Substitutions in an antibody Fv designed against a Bacillus HEAT repeat protein

The target is a HEAT repeat domain-containing protein from the Bacillus cereus group, possibly a single domain of it. The site is mostly helical and extends into a loop near the C-terminus. All structures and binding outcomes here are computed, and none is measured.

Target: MEELKKRLVSTNIIERDKAIEEIIKSDLLSLRGELINIIEHGPTYAKVGAAKAFSQIATEEDIDTLKRILKMKSWHIRVEAIHGIYKVCGADSAEELTPLLKDKAYGVRVEVEKILNQLAQEKYPLK

Starting Fv: VH: QVQLQQSGAELVKPGASVKLSCKASGYTFTLSYLQWVKQRPGQGLEWIGEIYPRFGATNYNQKFKGKATLTVDTSSSTAYMQLSSLTSEDSAVYYCANLFGEFDYWGQGTTLTVSS VL: DVVMTQTPLSLPVSLGDQASISCRSSQSLSPSKRRTKLHWYLQKPGQSPKLLIYKLSNLYSGVPDRFSGSGSGTDFTLKISRVEAEDLGVYFCSQSQSEPYTFGGGTKLEIK

Co-folded model of the target and the binder:
């Protein structure tokens, strides 16, 4: 646990990626607070990875944090928050994500379009 | 900004069909559900159904299955509702709307009068 | 279908009064307040409905803060702290929790 926290901010990209992968694979919810701290206050090089890990372990309790992350300057961080919103909100994520169709970053707009289409297909899979 | 412009009032005979239109602007038409709502004078609002324009995928209130048919023309950003086998019970104001709770826009309504 | 029952049907007030409108659903809408898709609309004569409150208690953009929404389970309330002339009209609750989406029968807020 303490070793993972240290690796999350390592300057070695391989060590960071392995730590992120381990947190996601094992669904390590105990690291929620540390991941949020890195996203908001950590070194820039570690923020996207922390956002990825946080978004993939997020639960309904984290929706307000994900909404804050959706407003951050880095579009890569915003894309990770989009994945978190989709995971947590399911069908309800359309309301949160639709405004991002006007996001300045092409990568954000593409990802939101993909998710909105996925949600529509999920809503009607048995019809 | 966001605008849903509906077609004009209709006066039709019982047994006929009518096709109402709703032209959308100011948002991404293909990626948002468009809703249709009925309001009779002195009565509440009834949800008819919705359509996802990208796929033309529809979902209807069971009460309106067989009565209403929802379609879209994505090239003109226009949604349509056809009402068939009209009776006096179909006389109402019909709204198209984008009802996401946080992003809520209504057309101005189309008055349909079914009269012999 | 989820039946939405509003009370009162008519609510006569004086300007400056507090007003309270009740909406009851025939089944629980959600165990979570954030996920409760209960909304409030105002319809003025000759106009389409306008959203006031979405998802239980969230104030729609441009809506004055004298409006508030609350409730849980099957019982929901819209409050207006100080009624103004622009608040007069018919109020509807609605749910989009389960299909078909349904509306309450309306409450007419009018001057005594």
């Amino acid at each position: 646990m303490e070793e993972l926290k240290k690796r999350l901010v390592s300057t070695n990209i391989i060590e960071r990626d392995k730590a992120i992968e381990e947190i996601i694979k094992s669904d390590l919810l105990s690291l929620r607070g540390e991941l949020i701290n890195i996203i908001e206050h950590g070194p820039t090089y570690a923020k996207v990875g922390a956002a990825k890990a946080f978004s993939q372990i997020a639960t309904e309790e984290d929706i307000d944090t994900l909404k804050r992350i959706l407003k951050m300057k880095s579009w890569h961080i915003r894309v990770e928050a989009i994945h978190g919103i989709y995971k947590v909100c399911g069908a309800d994520s359309a309301e949160e994500l639709t405004p991002l169709l006007k996001d300045k970053a092409y990568g954000v707009r593409v990802e939101v379009e993909k998710i909105l289409n996925q949600l529509a297909q999920e809503k009607y899979p048995l019809k | 900004q966001v605008q849903l412009q509906q077609s004009g009032a209709e006066l039709v005979k019982p047994g006929a069909s009518v096709k109402l239109s709703c032209k959308a602007s100011g948002y991404t038409f293909t990626l948002s559900y468009l809703q249709w709502v009925k309001q009779r004078p002195g009565q509440g609002l009834e949800w008819i159904g919705e359509i996802y324009p990208r796929f033309g995928a529809t979902n209807y209130n069971q009460k309106f299955k067989g009565k209403a048919t929802l379609t879209v023309d994505t090239s003109s950003s226009t949604a349509y509702m056809q009402l068939s086998s009209l009776t006096s019970e179909d006389s109402a104001v019909y709204y198209c709307a984008n009802l996401f709770g946080e992003f809520d826009y209504w057309g101005q309504g189309t008055t349909l009068t079914v009269s012999s | 279908d989820v039946v939405m029952t509003q009370t009162p049907l008519s609510l006569p007030v004086s300007l400056g009064d507090q007003a309270s409108i009740s909406c009851r659903s025939s089944q629980s809408l959600s165990p979570s307040k954030r996920r409760t898709k209960l909304h409030w609309y105002l319809q003025k004569p000759g106009q389409s409905p306008k959203l006031l409150i979405y998802k239980l208690s969230n104030l729609y953009s441009g809506v004055p803060d004298r409006f508030s929404g609350s409730g849980s389970g099957t019982d929901f309330t819209l409050k207006i702290s100080r009624v103004e002339a622009e608040d007069l009209g018919v109020y509807f609750c609605s749910q989009s929790q389960s299909e078909p989406y349904t509306f309450g029968g309306g409450t007419k807020l009018e001057i005594k």

Numbering is sequential along each chain. Binder residues are labelled VH or VL, and all others belong to the target. Each variant is built on and compared with the reference, the best design so far.

VL p.Arg34Tyr replaces a CDR-L1 arginine lying against Glu60 and Ile63. Its predicted effect on binding is essentially null, and the reference stands. Tyrosine keeps only the Ile63 contact, suggesting that the charge contributes little.

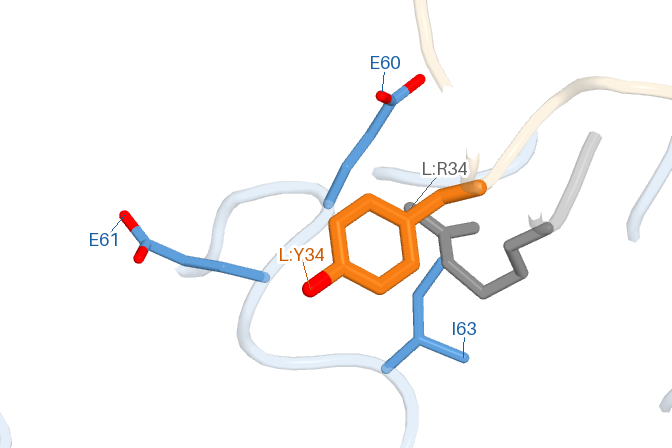
VL p.Arg34Tyr with Glu60, Glu61 and Ile63, showing the old side chain in gray, the new in orange and target residues in blue. Throughout, dashed lines are the polar contacts of just the one model drawn; the description keeps to bonds found in a majority of the models.

VH p.Thr58Glu alters a CDR-H2 residue that grazes Tyr124. With this substitution, predicted binding stays about level, and it is not retained. Glutamate finds no stable partner, and a new hydrogen bond from VH Asn59 to Tyr124 brings no evident benefit.

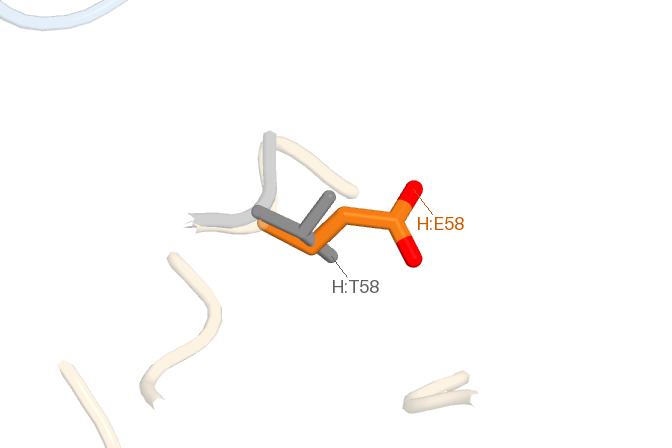
VH p.Thr58Glu, with no target residue near enough to draw.

VH p.Ser32Asp/VL p.Arg35Ile changes a serine that brushes Thr98 and an arginine salt-bridged to Glu60 and Asp92. The prediction is a large loss of affinity. No reliable complex emerges, plausibly because the acidic pair loses its partner, although the aspartate may also contribute.

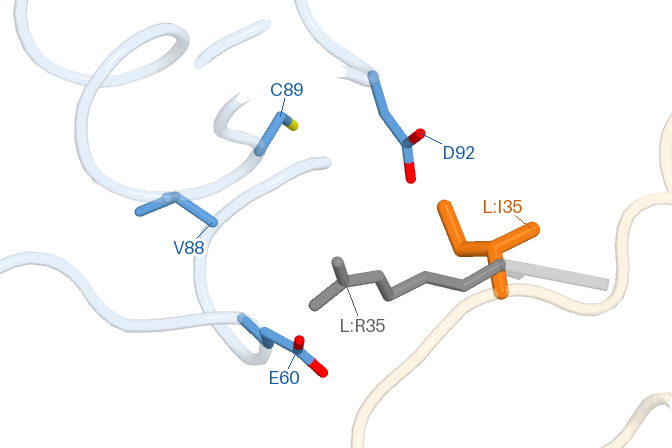
VL p.Arg35Ile on the reference pose, with Glu60, Val88, Cys89 and Asp92.

VH p.Glu50Tyr replaces a CDR-H2 glutamate that forms a salt bridge with Lys123 and a hydrogen bond with Tyr124. The result is a much worse predicted binder. Its placement is uncertain, probably because a bulky, neutral ring cannot substitute for the carboxylate.

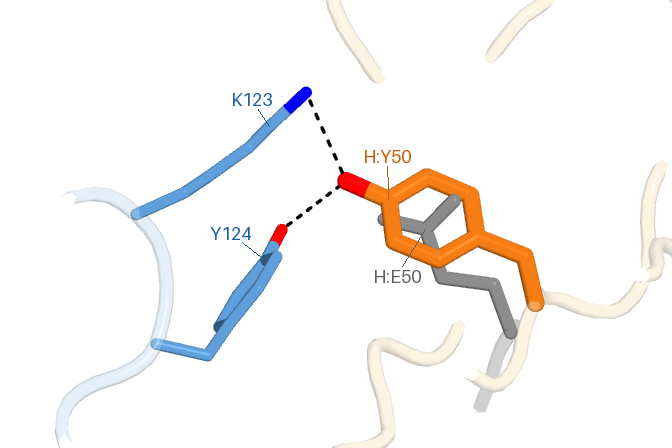
VH p.Glu50Tyr with Lys123 and Tyr124.

VH p.Tyr33Asp changes a CDR-H1 ring resting against Tyr124. The computed effect is favorable, and this variant becomes the reference. Aspartate still touches Tyr124, hydrogen-bonds to it and pairs with Lys123, while VH Tyr52 also reaches Tyr124. These additions appear to outweigh the lost salt bridge between VL Glu99 and Lys123.

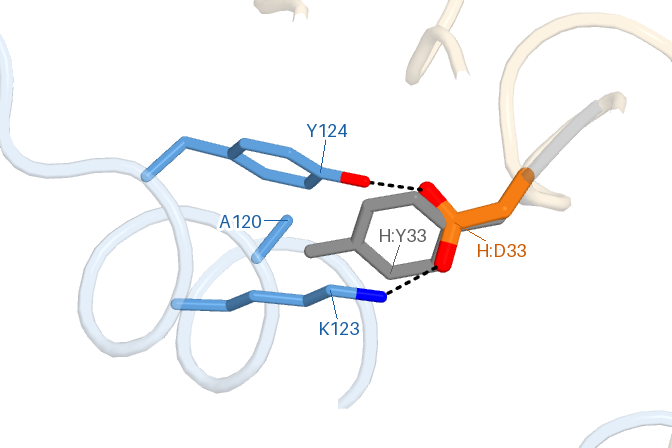
VH p.Tyr33Asp with Ala120, Lys123 and Tyr124.

VH p.Leu31Asn/VL p.Arg35Ile replaces a leucine touching Leu101 and Glu113, and the arginine that engages Glu60, Asp92 and now the Val88 backbone. Predicted binding falls sharply. The Fv has no dependable position, and either the lost hydrophobic contact or the lost charge could be responsible.

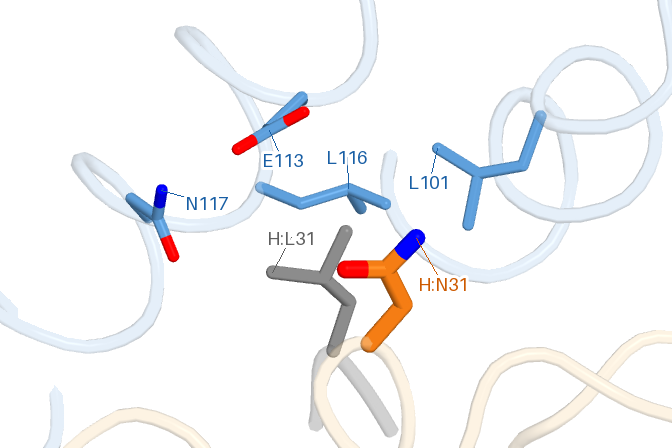
VH p.Leu31Asn on the reference pose, with Leu101, Glu113, Leu116 and Asn117.

VH p.Tyr52Ile/VL p.Arg35Gly removes the same arginine and a tyrosine that hydrogen-bonds to Asn117 and contacts Ala120 and Tyr124. A large loss of affinity is expected. The binding mode is unresolved; neither new side chain can hydrogen-bond, but their effects cannot be separated.

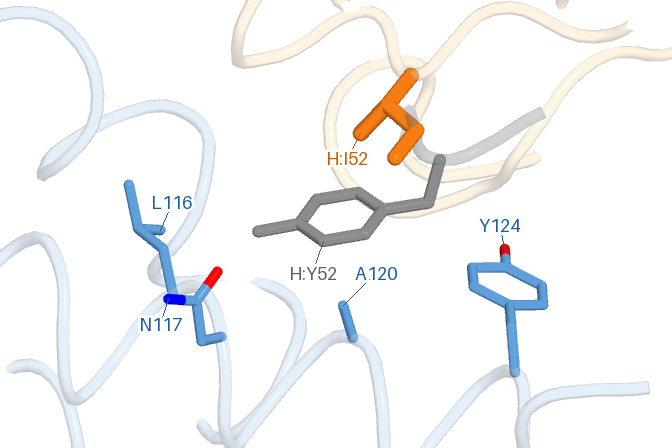
VH p.Tyr52Ile with Leu116, Asn117, Ala120 and Tyr124.

VH p.Asp33Tyr/p.Tyr52Asp/p.Ala57Ser/p.Glu102Arg changes three residues around Tyr124, including partners of Lys123 and Asn117, plus a CDR-H3 glutamate against Pro99. The variant is modelled as a far weaker binder. It yields no trustworthy complex. Undoing the earlier gain while losing the VH Tyr52 ring may explain this, though no substitution is isolated.

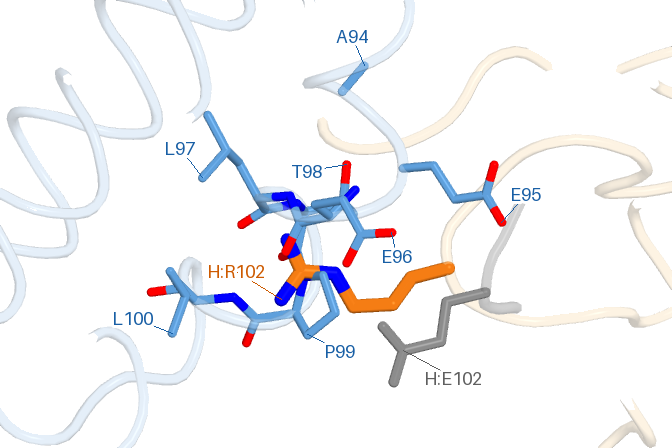
VH p.Glu102Arg on the reference pose, with target residues Ala94 through Leu100.

VH p.Tyr27Asp alters a CDR-H1 residue in marginal contact with Lys102. The predicted effect is strongly unfavorable. No convincing pose remains, which so slight a contact does not explain; the ring may instead support the loop's shape.

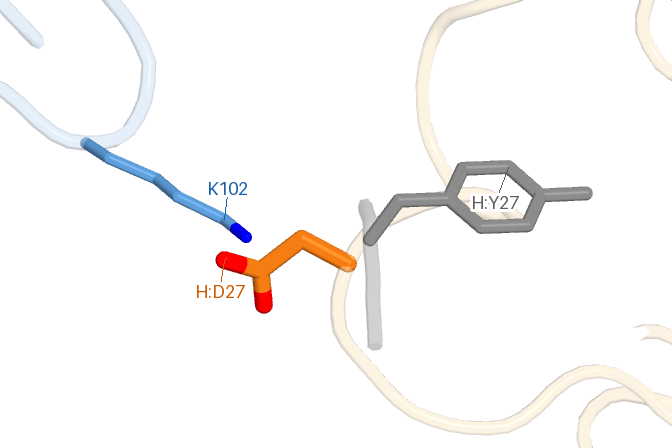
VH p.Tyr27Asp on the reference pose, with Lys102.

VH p.Gly26Phe replaces the adjacent glycine, whose backbone hydrogen-bonds to Lys102. Predicted binding goes down. Phenylalanine makes no lasting target contact, and VH Glu102 now sits near the like-charged Glu96. The hydrogen bond may require a backbone conformation that glycine adopts more easily.

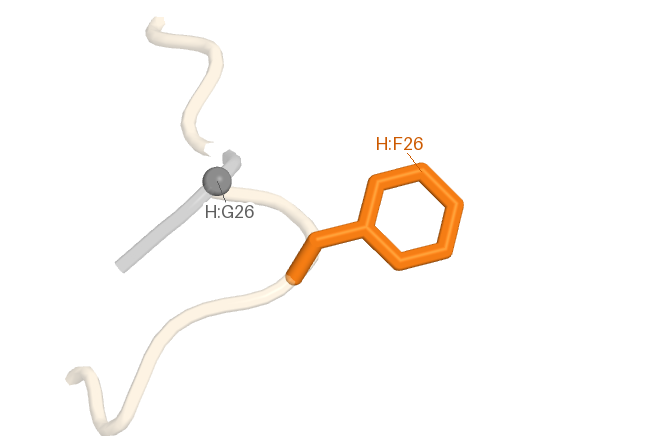
VH p.Gly26Phe, with no target residue within drawing range.

VH p.Arg54Lys/p.Phe100Leu changes an arginine paired with Glu113 and a CDR-H3 ring that skims Glu95. The prediction is a gain in affinity, and both substitutions enter the reference. Lysine preserves the salt bridge, leucine settles against Ala94 and Glu95, and VL Arg35 adds a hydrogen bond to the Cys89 backbone. A closer fit of leucine is plausible, but neither substitution is tested alone.

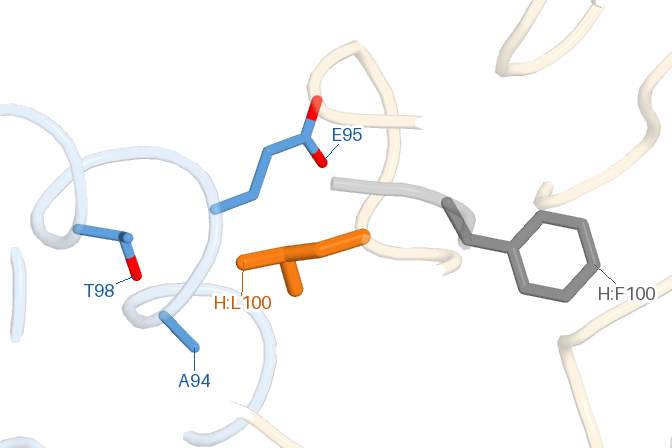
VH p.Phe100Leu with Ala94, Glu95 and Thr98.

VH p.Leu31Asn/p.Asp33Asn/p.Ala57Gly/p.Gly101Ser alters the leucine against Leu101 and Glu113, the aspartate engaging Lys123 and Tyr124, an alanine against Tyr124 and a glycine just reaching Glu95. The outcome is a much poorer predicted binder. Its pose is undetermined, perhaps because nonpolar surface and a salt bridge are lost together.

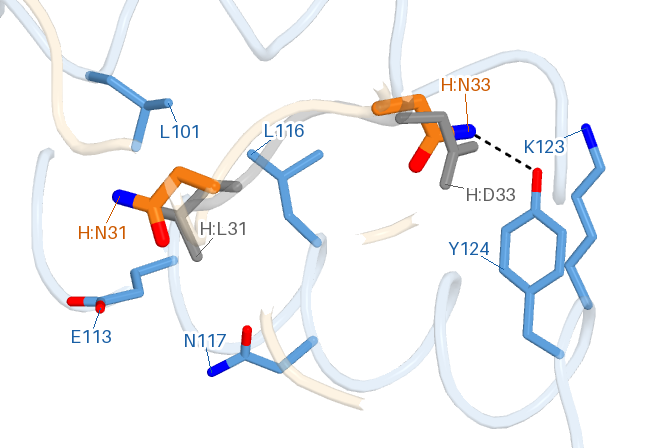
VH p.Leu31Asn/p.Asp33Asn with Leu101, Glu113, Leu116, Asn117, Lys123 and Tyr124.

VH p.Phe55Leu/VL p.Arg35Glu/p.Tyr54Trp/p.Lys55Phe changes a ring covering Asn117, Ala120 and Gln121, the arginine held by Glu60 and Asp92, a framework tyrosine grazing Glu95, and a lysine salt-bridged to Glu95. The computed effect is highly unfavorable. No credible complex forms. Removing two positive charges and adding a negative one opposite an acidic surface is a likely cause.

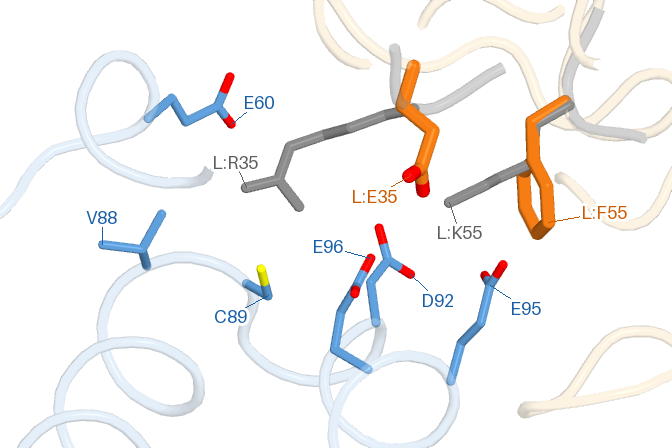
VL p.Arg35Glu/p.Lys55Phe on the reference pose, with Glu60, Asp92, Glu95 and Glu96.

VH p.Leu31Val shortens the side chain touching Leu101 and Glu113. Predicted binding holds roughly steady, and the reference keeps leucine. Valine contacts Leu101 and Leu116, VH Tyr52 hydrogen-bonds to the Leu116 and Asn117 backbone, and VH Phe103 reaches Thr98. These gains seem to offset the loss of the VH Lys54 salt bridge and the VL Arg35 bond to Cys89.

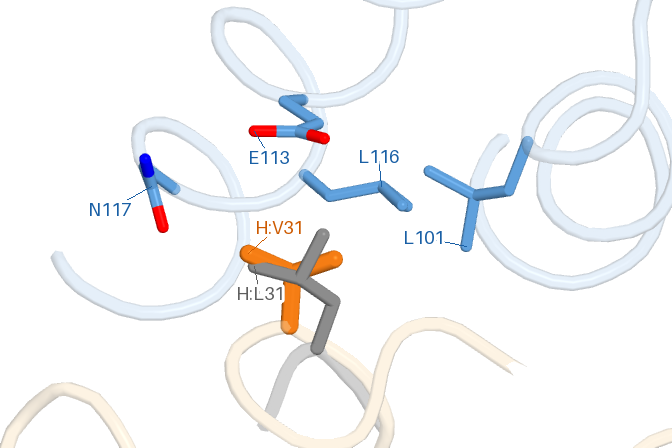
VH p.Leu31Val with Leu101, Glu113, Leu116 and Asn117.

VH p.Phe55Pro replaces the CDR-H2 ring over Asn117, Ala120 and Gln121. Affinity is expected to drop steeply. The Fv cannot be placed with confidence, possibly because proline both covers less surface and constrains the loop.

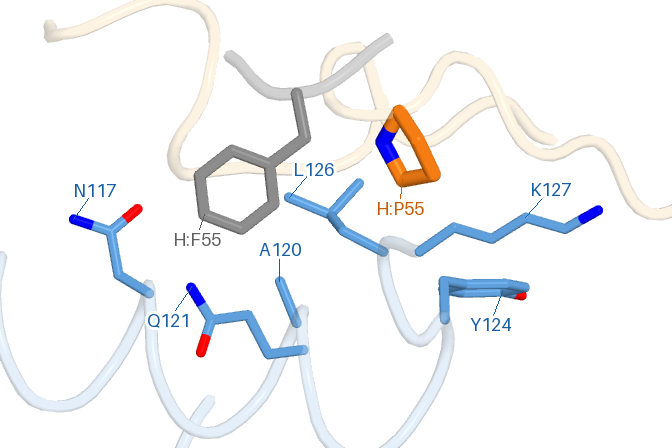
VH p.Phe55Pro with Asn117, Ala120, Gln121 and Tyr124.

VH p.Asp33Phe/p.Phe55Leu/p.Ala57Leu/VL p.Pro31Ser changes the aspartate engaging Lys123 and Tyr124, the same CDR-H2 ring, the alanine against Tyr124 and a proline without stable target contact. The variant is a better predicted binder and becomes the reference. VH Phe33 lies against Ala120, Lys123 and Tyr124, VH Leu55 against Asn117 and Gln121, and VH Leu57 against Ala120, Gln121 and Leu126; VL Ser31 remains unengaged. VH Glu50 hydrogen-bonds to Tyr124, while VH Tyr52 leaves that residue for closer contact with Asn117 and the Leu116 backbone. Broader nonpolar packing may compensate for the lost salt bridge, but no single substitution can be credited.

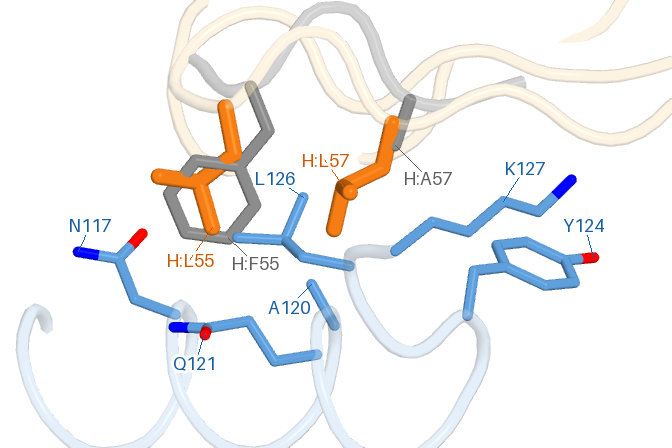
VH p.Phe55Leu/p.Ala57Leu with Asn117, Ala120, Gln121, Tyr124 and Leu126.

This variant is the best overall, with a confidently modelled interface and far better predicted binding than the start. It carries VH p.Tyr33Phe/p.Arg54Lys/p.Phe55Leu/p.Ala57Leu/p.Phe100Leu and VL p.Pro31Ser.

Final Fv: VH: QVQLQQSGAELVKPGASVKLSCKASGYTFTLSFLQWVKQRPGQGLEWIGEIYPKLGLTNYNQKFKGKATLTVDTSSSTAYMQLSSLTSEDSAVYYCANLLGEFDYWGQGTTLTVSS VL: DVVMTQTPLSLPVSLGDQASISCRSSQSLSSSKRRTKLHWYLQKPGQSPKLLIYKLSNLYSGVPDRFSGSGSGTDFTLKISRVEAEDLGVYFCSQSQSEPYTFGGGTKLEIK

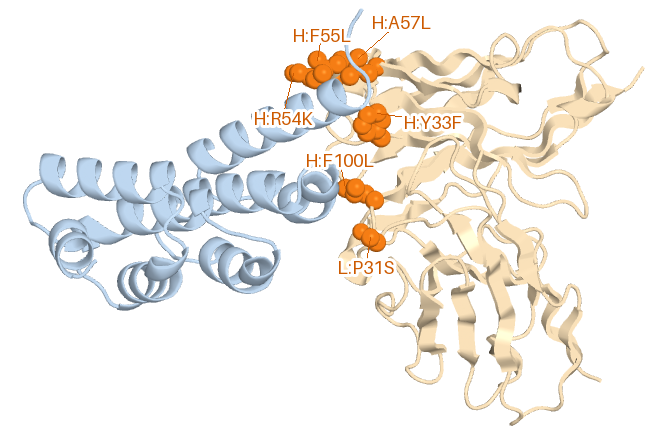
The final complex, with the target in pale blue, the binder in pale orange and side chains differing from the start as orange spheres.

The predictions favor charge complementarity around a closely packed center. Target Glu60, Asp92 and Glu95 suit the positive VL Arg35, Lys37 and Lys55; Glu113 suits a basic residue at VH 54; and Lys123 suits the acidic VH Glu50 and VL Glu99. The stretch from Asn117 to Leu126 is best served by VH Tyr52 for hydrogen bonding and leucines at VH 55 and 57, with phenylalanine at VH 33 in that combination; aspartate there also improves on the starting tyrosine. Leucine or valine at VH 31 covers Leu101, and leucine at VH 100 fits against Ala94 and Glu95.

The predictions disfavor tyrosine at VH 50, proline at VH 55, aspartate at VH 27 and phenylalanine at VH 26. Every variant that replaces VL Arg35 or VH Tyr52, or puts asparagine at VH 31, also fares much worse, although always alongside other substitutions.